Engineer: The target is a DUF302 domain-containing protein from Roseateles.

Target sequence: MKFRSAFLTALFALSSSAFAATPQYLVLDQSTPNLIDKASAAATLKEITTPQMLKLYSPKKWGFATEVEGGFTASKTCVVTARVMMLPVGVSGKTLVFKAEKKVTTFDALPGATQEQCKELANAKLKEAVQAMVFSLIKS

Starting minibinder: DEEDEEEIEEIVDFFVERARKAFKRKNPGKKFDEDTEELVRRIFRKYARRAMKNNDEFFFYFQ

The predicted pose of the binder on its target:
């Protein structure tokens, strides 16, 4: 049925928090590895997901793709975009169908950034994109 | 195809201007230089092409 996604639910039981029994969305991260860690994308989406969102958009039917793009220009400007898409789960329950129901993209650029600052900016923009996605899903 | 590319460039131009304004607001006194614009355009073209290919809405959120 589910791959390793079913076992991510078990990982969250360790926290004894409101998320201990919460089902998880399938998350496909397509980000460039040098800006964001793949595990961080799934964790960010889970952290910001609300019970209302889970009720309106079942993880059995919906999943997400995340993509952080960017890097450094020759002038040492860190450019970051973050994109979050909500996608139907395929018939197998293990894949996403790339016909997005909703998409959010965020942008920022920081002149003179260090590598660490650029990675932190990438994380921040991904969080903003996920927050905007969740907000738009609850409101509509 | 050629009509799609023109529409893509119009969309990209629109969002590059929003990115330029956001950059200037956050970085007063700094220039949104040509290599920064080039990278931004490349990324937005990638997103716009995907949206058109998938017949999807293109949404961009600035803070």
């Amino acid at each position: 049925m589910k791959f390793r996604s079913a076992f991510l639910t078990a990982l969250f039981a360790l926290s004894s928090s409101a998320f201990a029994a919460t089902p998880q969305y399938l998350v496909l991260d397509q980000s460039t590895p040098n800006l964001i860690d793949k595990a961080s994308a799934a964790a960010t989406l889970k952290e910001i997901t609300t019970p209302q969102m889970l009720k309106l958009y079942s993880p059995k039917k919906w999943g997400f793709a995340t993509e952080v793009e960017g890097g450094f220009t020759a002038s040492k400007t860190c450019v970051v975009t973050a994109r979050v898409m909500m996608l139907p789960v395929g018939v197998s329950g293990k894949t996403l169908v790339f016909k997005a129901e909703k998409k959010v993209t965020t942008f920022d650029a920081l002149p003179g950034a260090t590598q660490e600052q650029c990675k932190e900016l990438a994380n921040a923009k991904l969080k903003e994109a996920v927050q905007a996605m969740v907000f738009s899903l609850i409101k509509s | 195809d050629e009509e799609d590319e023109e529409e893509i460039e119009e969309i990209v131009d629109f969002f590059v201007e929003r990115a330029r304004k956001a950059f200037k607001r956050k970085n007063p006194g700094k220039k949104f230089d040509e290599d920064t614009e080039e990278l931004v355009r490349r990324i937005f073209r990638k997103y716009a092409r995907r949206a058109m290919k998938n017949n999807d809405e293109f949404f961009f959120y600035f803070q």

All structures and binding effects here are predicted, and none of these binders has been made or tested.

The first trial is F59L, in the binder's tail. F59 rests against target K103 and hydrogen-bonds to the T105 backbone. What would you expect for binding strength?

Analyst: Probably no change. Leucine only grazes those residues, so the phenylalanine's contacts seem dispensable. We keep the starting design.

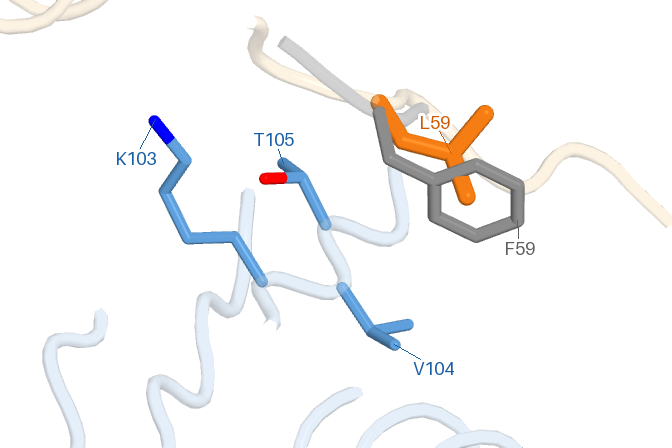
F59L beside target K103, V104 and T105, with the old side chain gray, the new one orange and target residues blue. Throughout, dashed lines are the polar contacts of just the one model drawn; the text counts only contacts that most of the models share.

Engineer: Next come N54K and F59Y together. N54, in the binder's second helix, hardly reaches target F98, while F59 lies on K103. Does the binder become less sticky?

Analyst: No, it is predicted to be equally sticky. The lysine leans on F98, while the tyrosine only brushes K103 and T105. Neither mutation is kept.

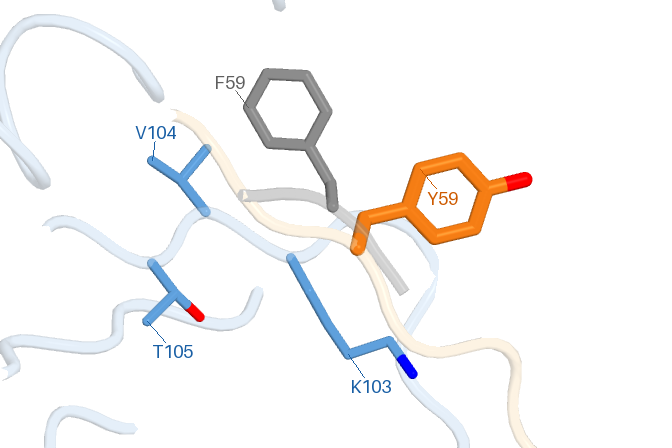
F59Y with target K103, V104 and T105.

Engineer: N27D changes a loop residue touching target P111, and F44E a second-helix residue just reaching T81. Suppose I claim this pair binds better. Do you agree?

Analyst: I disagree; predicted binding is worse, with no reliable pose. Charge at 44 could disrupt the binder's hydrophobic packing, or aspartate could repel target D108, but the effects can't be separated.

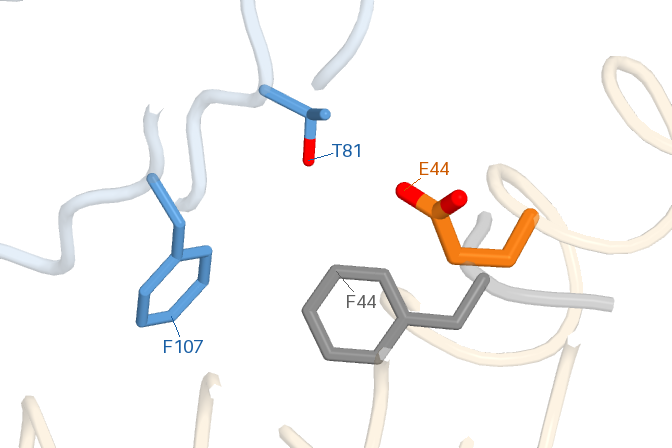
F44E with target T81 and F107.

Engineer: A19, in the first helix, touches target F107, and F44 skims T81. Is A19T with F44V predicted to be the better binder?

Analyst: No, worse, and the pose is again uncertain. Both replacements branch near the backbone, which helices tend to disfavor. Both weaker pairs also remove F44, which suggests it matters without isolating it.

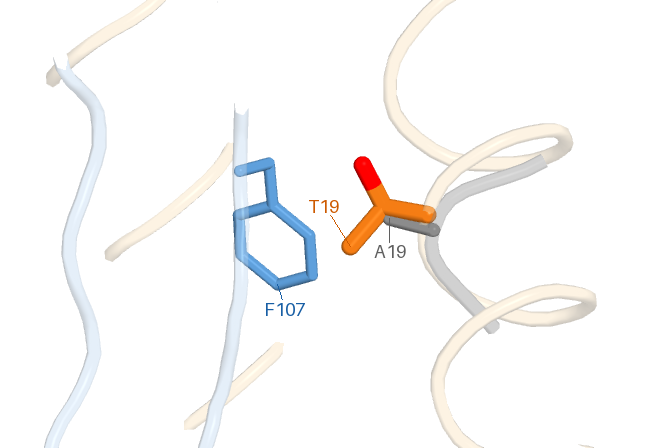
A19T with target F107.

Engineer: F62, near the tail's end, sits against target F107. What should F62Y do to binding?

Analyst: Probably nothing. Tyrosine makes only glancing contact with T105 and F107, so snug packing here may be optional.

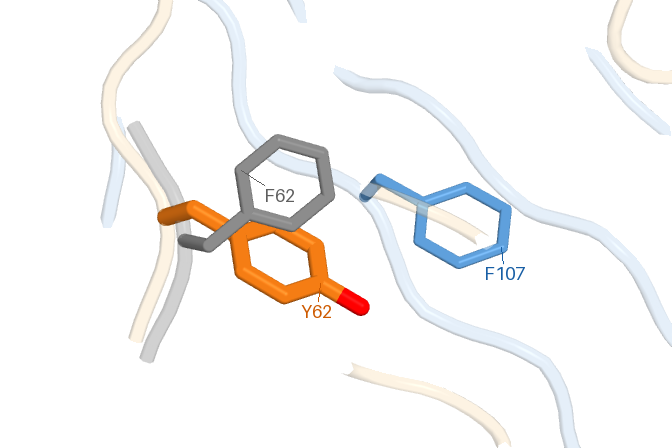
F62Y with target F107.

Engineer: Now V40W with F58Q. In the second helix, V40 contacts target F107; in the tail, F58 brushes K103. Does the grip loosen?

Analyst: No, the predicted grip is similar. Tryptophan spreads across target V79, F107, D108 and A109 and hydrogen-bonds to T81, while glutamine grazes V97. The pose shifts, and binder Y47 trades its hydrogen bond to the T81 side chain for backbone ones. Rearrangement may offset the added contact.

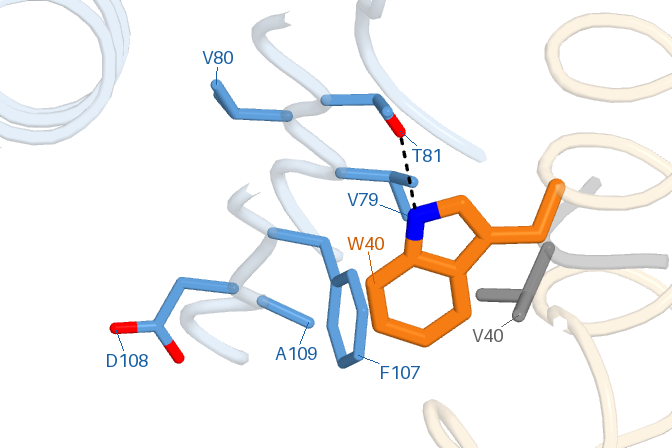
V40W with target V79, T81, F107, D108 and A109.

Engineer: I43, in the same helix, lies over target E69 and T81. Would you agree that I43M improves binding?

Analyst: No, it is about equal in the prediction. Flexible methionine also reaches G70, V79 and V80, and binder F44 meets F107, but Y47 leaves E69 and F59 leaves K103. These changes may cancel out, and the starting design stands.

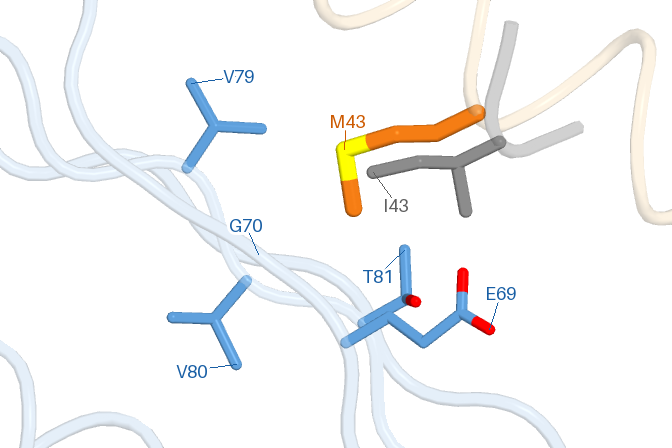
I43M with target E69, G70, V79, V80 and T81.

Engineer: T36, early in that helix, lightly touches target T73, T77 and V79. Does T36N come out ahead?

Analyst: No, it is predicted to bind worse, and there is no dependable pose to inspect. Perhaps the more polar asparagine suits this spot poorly without threonine's methyl group.

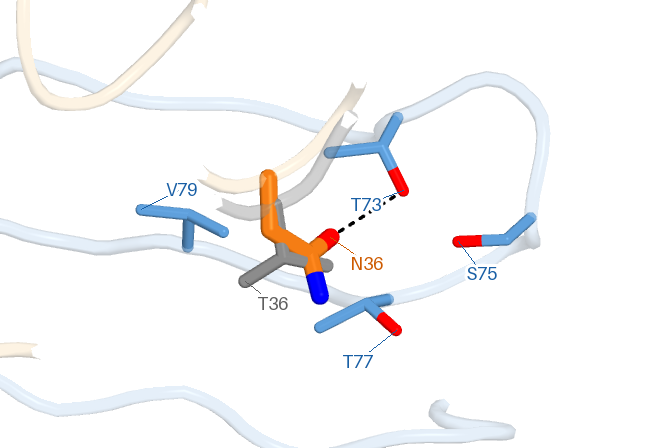
T36N with target T73, S75, T77 and V79.

Engineer: Back to F59, which meets target K103 and the T105 backbone. What do you expect from F59I?

Analyst: Little change in predicted binding. Like leucine and tyrosine, isoleucine scarcely touches either residue, so this position appears tolerant.

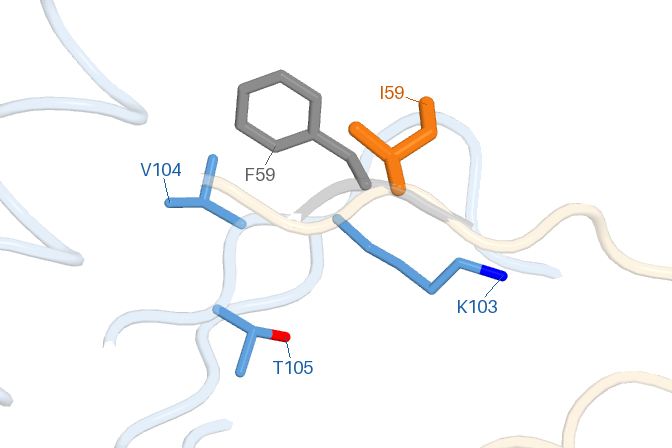
F59I with target K103, V104 and T105.

Engineer: V40T alters the valine against target F107. Is the binder less sticky?

Analyst: No, it is predicted to be stickier, and becomes the best design so far. Threonine still touches F107. Binder T36 now packs against T77, F44 against F107 and F60 against T81, although F59 leaves K103. The similarly shaped side chain may let its neighbors settle closer, but no contact explains what its hydroxyl adds.

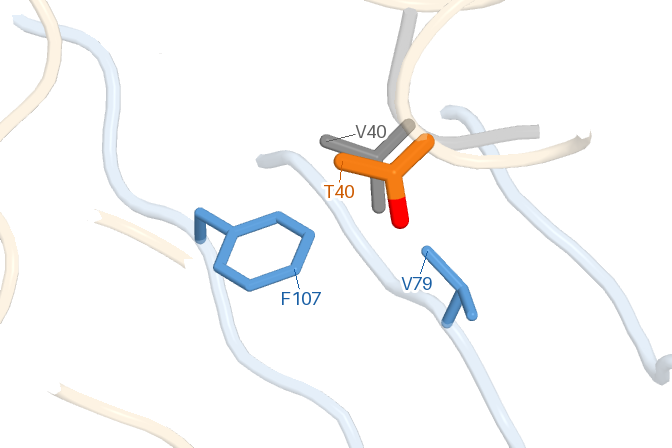
V40T with target V79 and F107.

Engineer: With T40 in place, tail residue Y61 touches target T106 and forms a backbone-to-backbone hydrogen bond with T105. Say I claim Y61P binds better.

Analyst: I disagree; the prediction is worse. Proline makes no lasting target contact. Binder T36 and F44 lose their new packing, and D56 loses its salt bridge to K103. Proline lacks an amide hydrogen and constrains the backbone, which probably breaks the pairing with the target's strand.

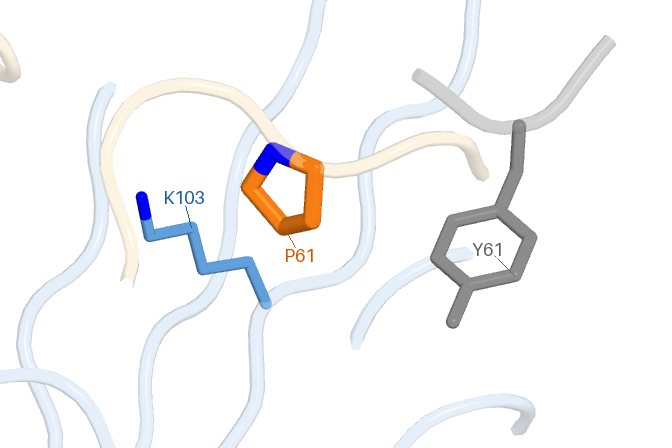
Y61P with target K103, the old binder laid onto the new pose.

Engineer: Is Y61K, replacing that same tyrosine beside target T105 and T106, predicted to beat the best design so far?

Analyst: No, it is comparable, so tyrosine stays. Lysine preserves the backbone bond to T105 and touches T106 and A132. Set beside proline, this suggests the backbone matters more than the ring.

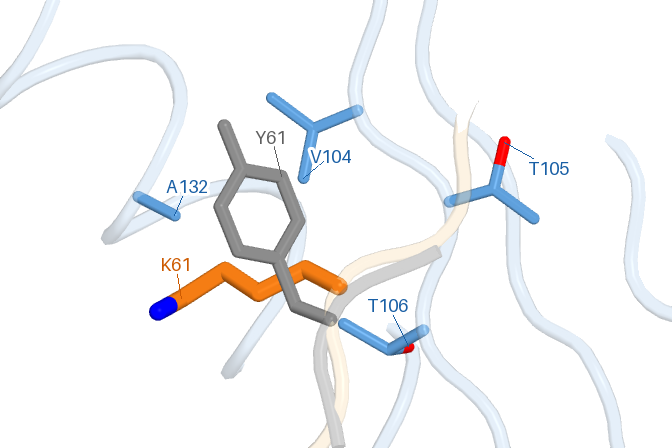
Y61K with target V104, T105, T106 and A132.

Engineer: Its neighbor F60 rests on target T81 and T105. How would F60V affect binding?

Analyst: It is predicted to strengthen it greatly, making this the best design so far. Valine gives up T81 and lies against T105 and T106. That swap hardly explains so large a gain. Valine favors extended backbones, so it may help the tail lie along the target's strand.

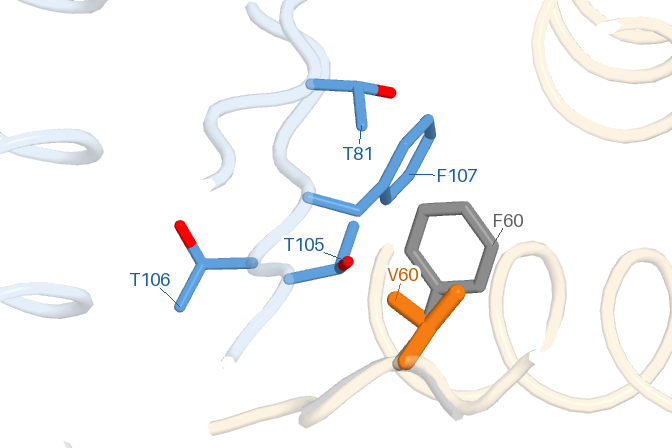
F60V with target T81, T105, T106 and F107.

Engineer: Carrying T40 and V60, the next trial is T40I, at the threonine touching target F107. Does stickiness drop?

Analyst: Yes, in the prediction, so threonine stays. Isoleucine reaches both V79 and F107, but binder T36 comes off T77. Extra hydrophobic contact seems not to pay here, though bulk alone is a doubtful explanation, since the tryptophan variant held level with valine.

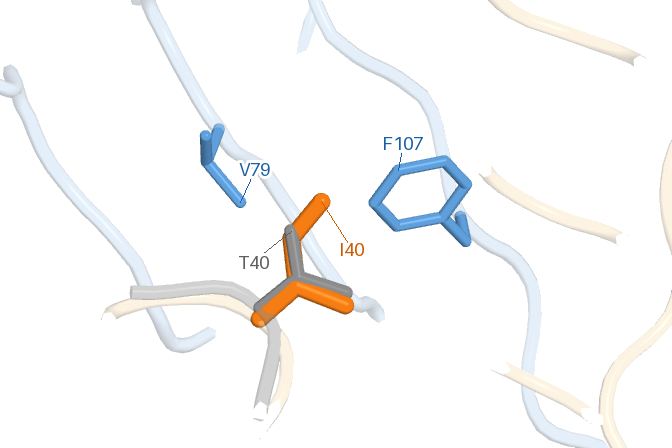
T40I with target V79 and F107.

Engineer: I43 still covers target E69 and T81. Agree or disagree: I43L is an improvement?

Analyst: Disagree; predicted binding is about equal, and I43 remains. Leucine adds G70 and binder Y47 hydrogen-bonds to T81, while T36 leaves T77 and L39 leaves T73. As with methionine, a different hydrophobic shape seems merely to redistribute contacts.

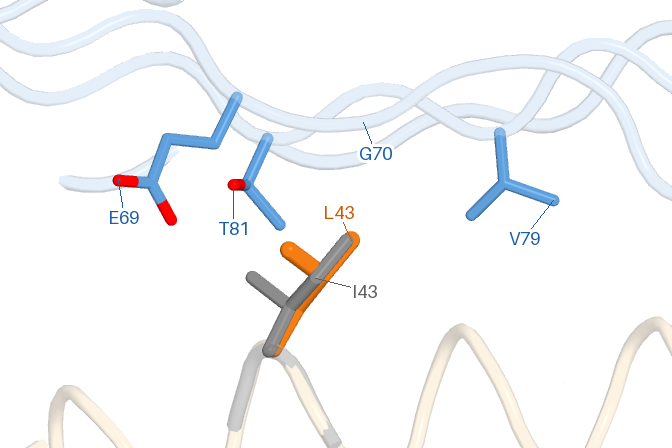
I43L with target E69, G70, V79 and T81.

Engineer: Now N27H with R50E. Loop residue N27 touches target P111. R50, in the second helix, forms a salt bridge with target E67 but sits near the positive R83. Is this variant predicted to bind better?

Analyst: Yes, better, and both mutations are kept. Histidine hydrogen-bonds to D108 and the A109 backbone, glutamate forms a salt bridge with R83, and binder F32 now meets F107. The hydrogen bonds and the relief of repulsion could each help, but neither mutation was tried alone.

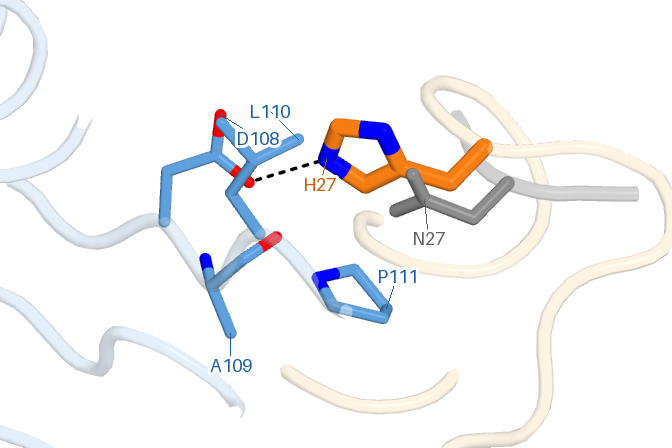
N27H with target D108, A109, L110 and P111.

Engineer: Which design is best overall?

Analyst: The one with N27H, V40T, R50E and F60V. It is predicted to bind far better than the start, with a confidently modelled interface.

Final sequence: DEEDEEEIEEIVDFFVERARKAFKRKHPGKKFDEDTEELTRRIFRKYAREAMKNNDEFFVYFQ

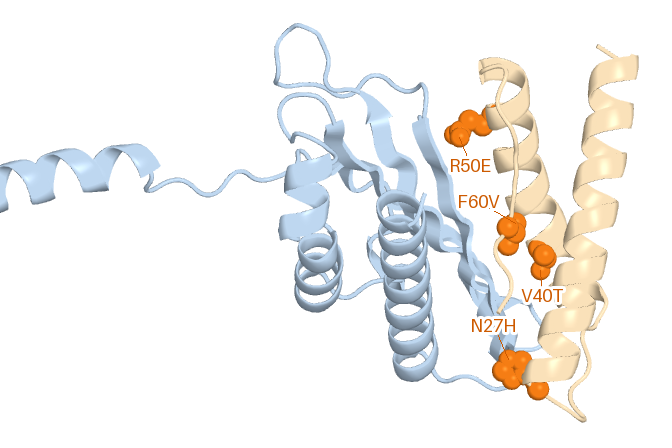
The final complex, with the target pale blue, the binder pale orange and side chains that differ from the start as orange spheres.

Engineer: So what does this target want from a binder?

Analyst: The predictions favor a mostly hydrophobic cluster around target F107, supplied by binder A19, F32, T40, F44 and F62, with threonine preferred over valine or isoleucine at 40. Along the second helix, T36 and L39 cover target T73, T77 and V79, and a medium-sized hydrophobic residue at 43 covers E69 and T81.

In the tail, they favor valine over phenylalanine at 60 and a residue at 61 whose backbone can pair with target T105. Position 59 is forgiving.

Around these, the final model matches charges: binder K46 with target E67 and E69, E50 with R83, D56 with K103, and K26 with D108. Histidine at 27 adds hydrogen bonds, though its benefit is predicted only alongside E50.

The predictions argue against proline at 61, asparagine at 36 and, less certainly, replacing F44. Reaching more target residues is no guarantee of stronger predicted binding.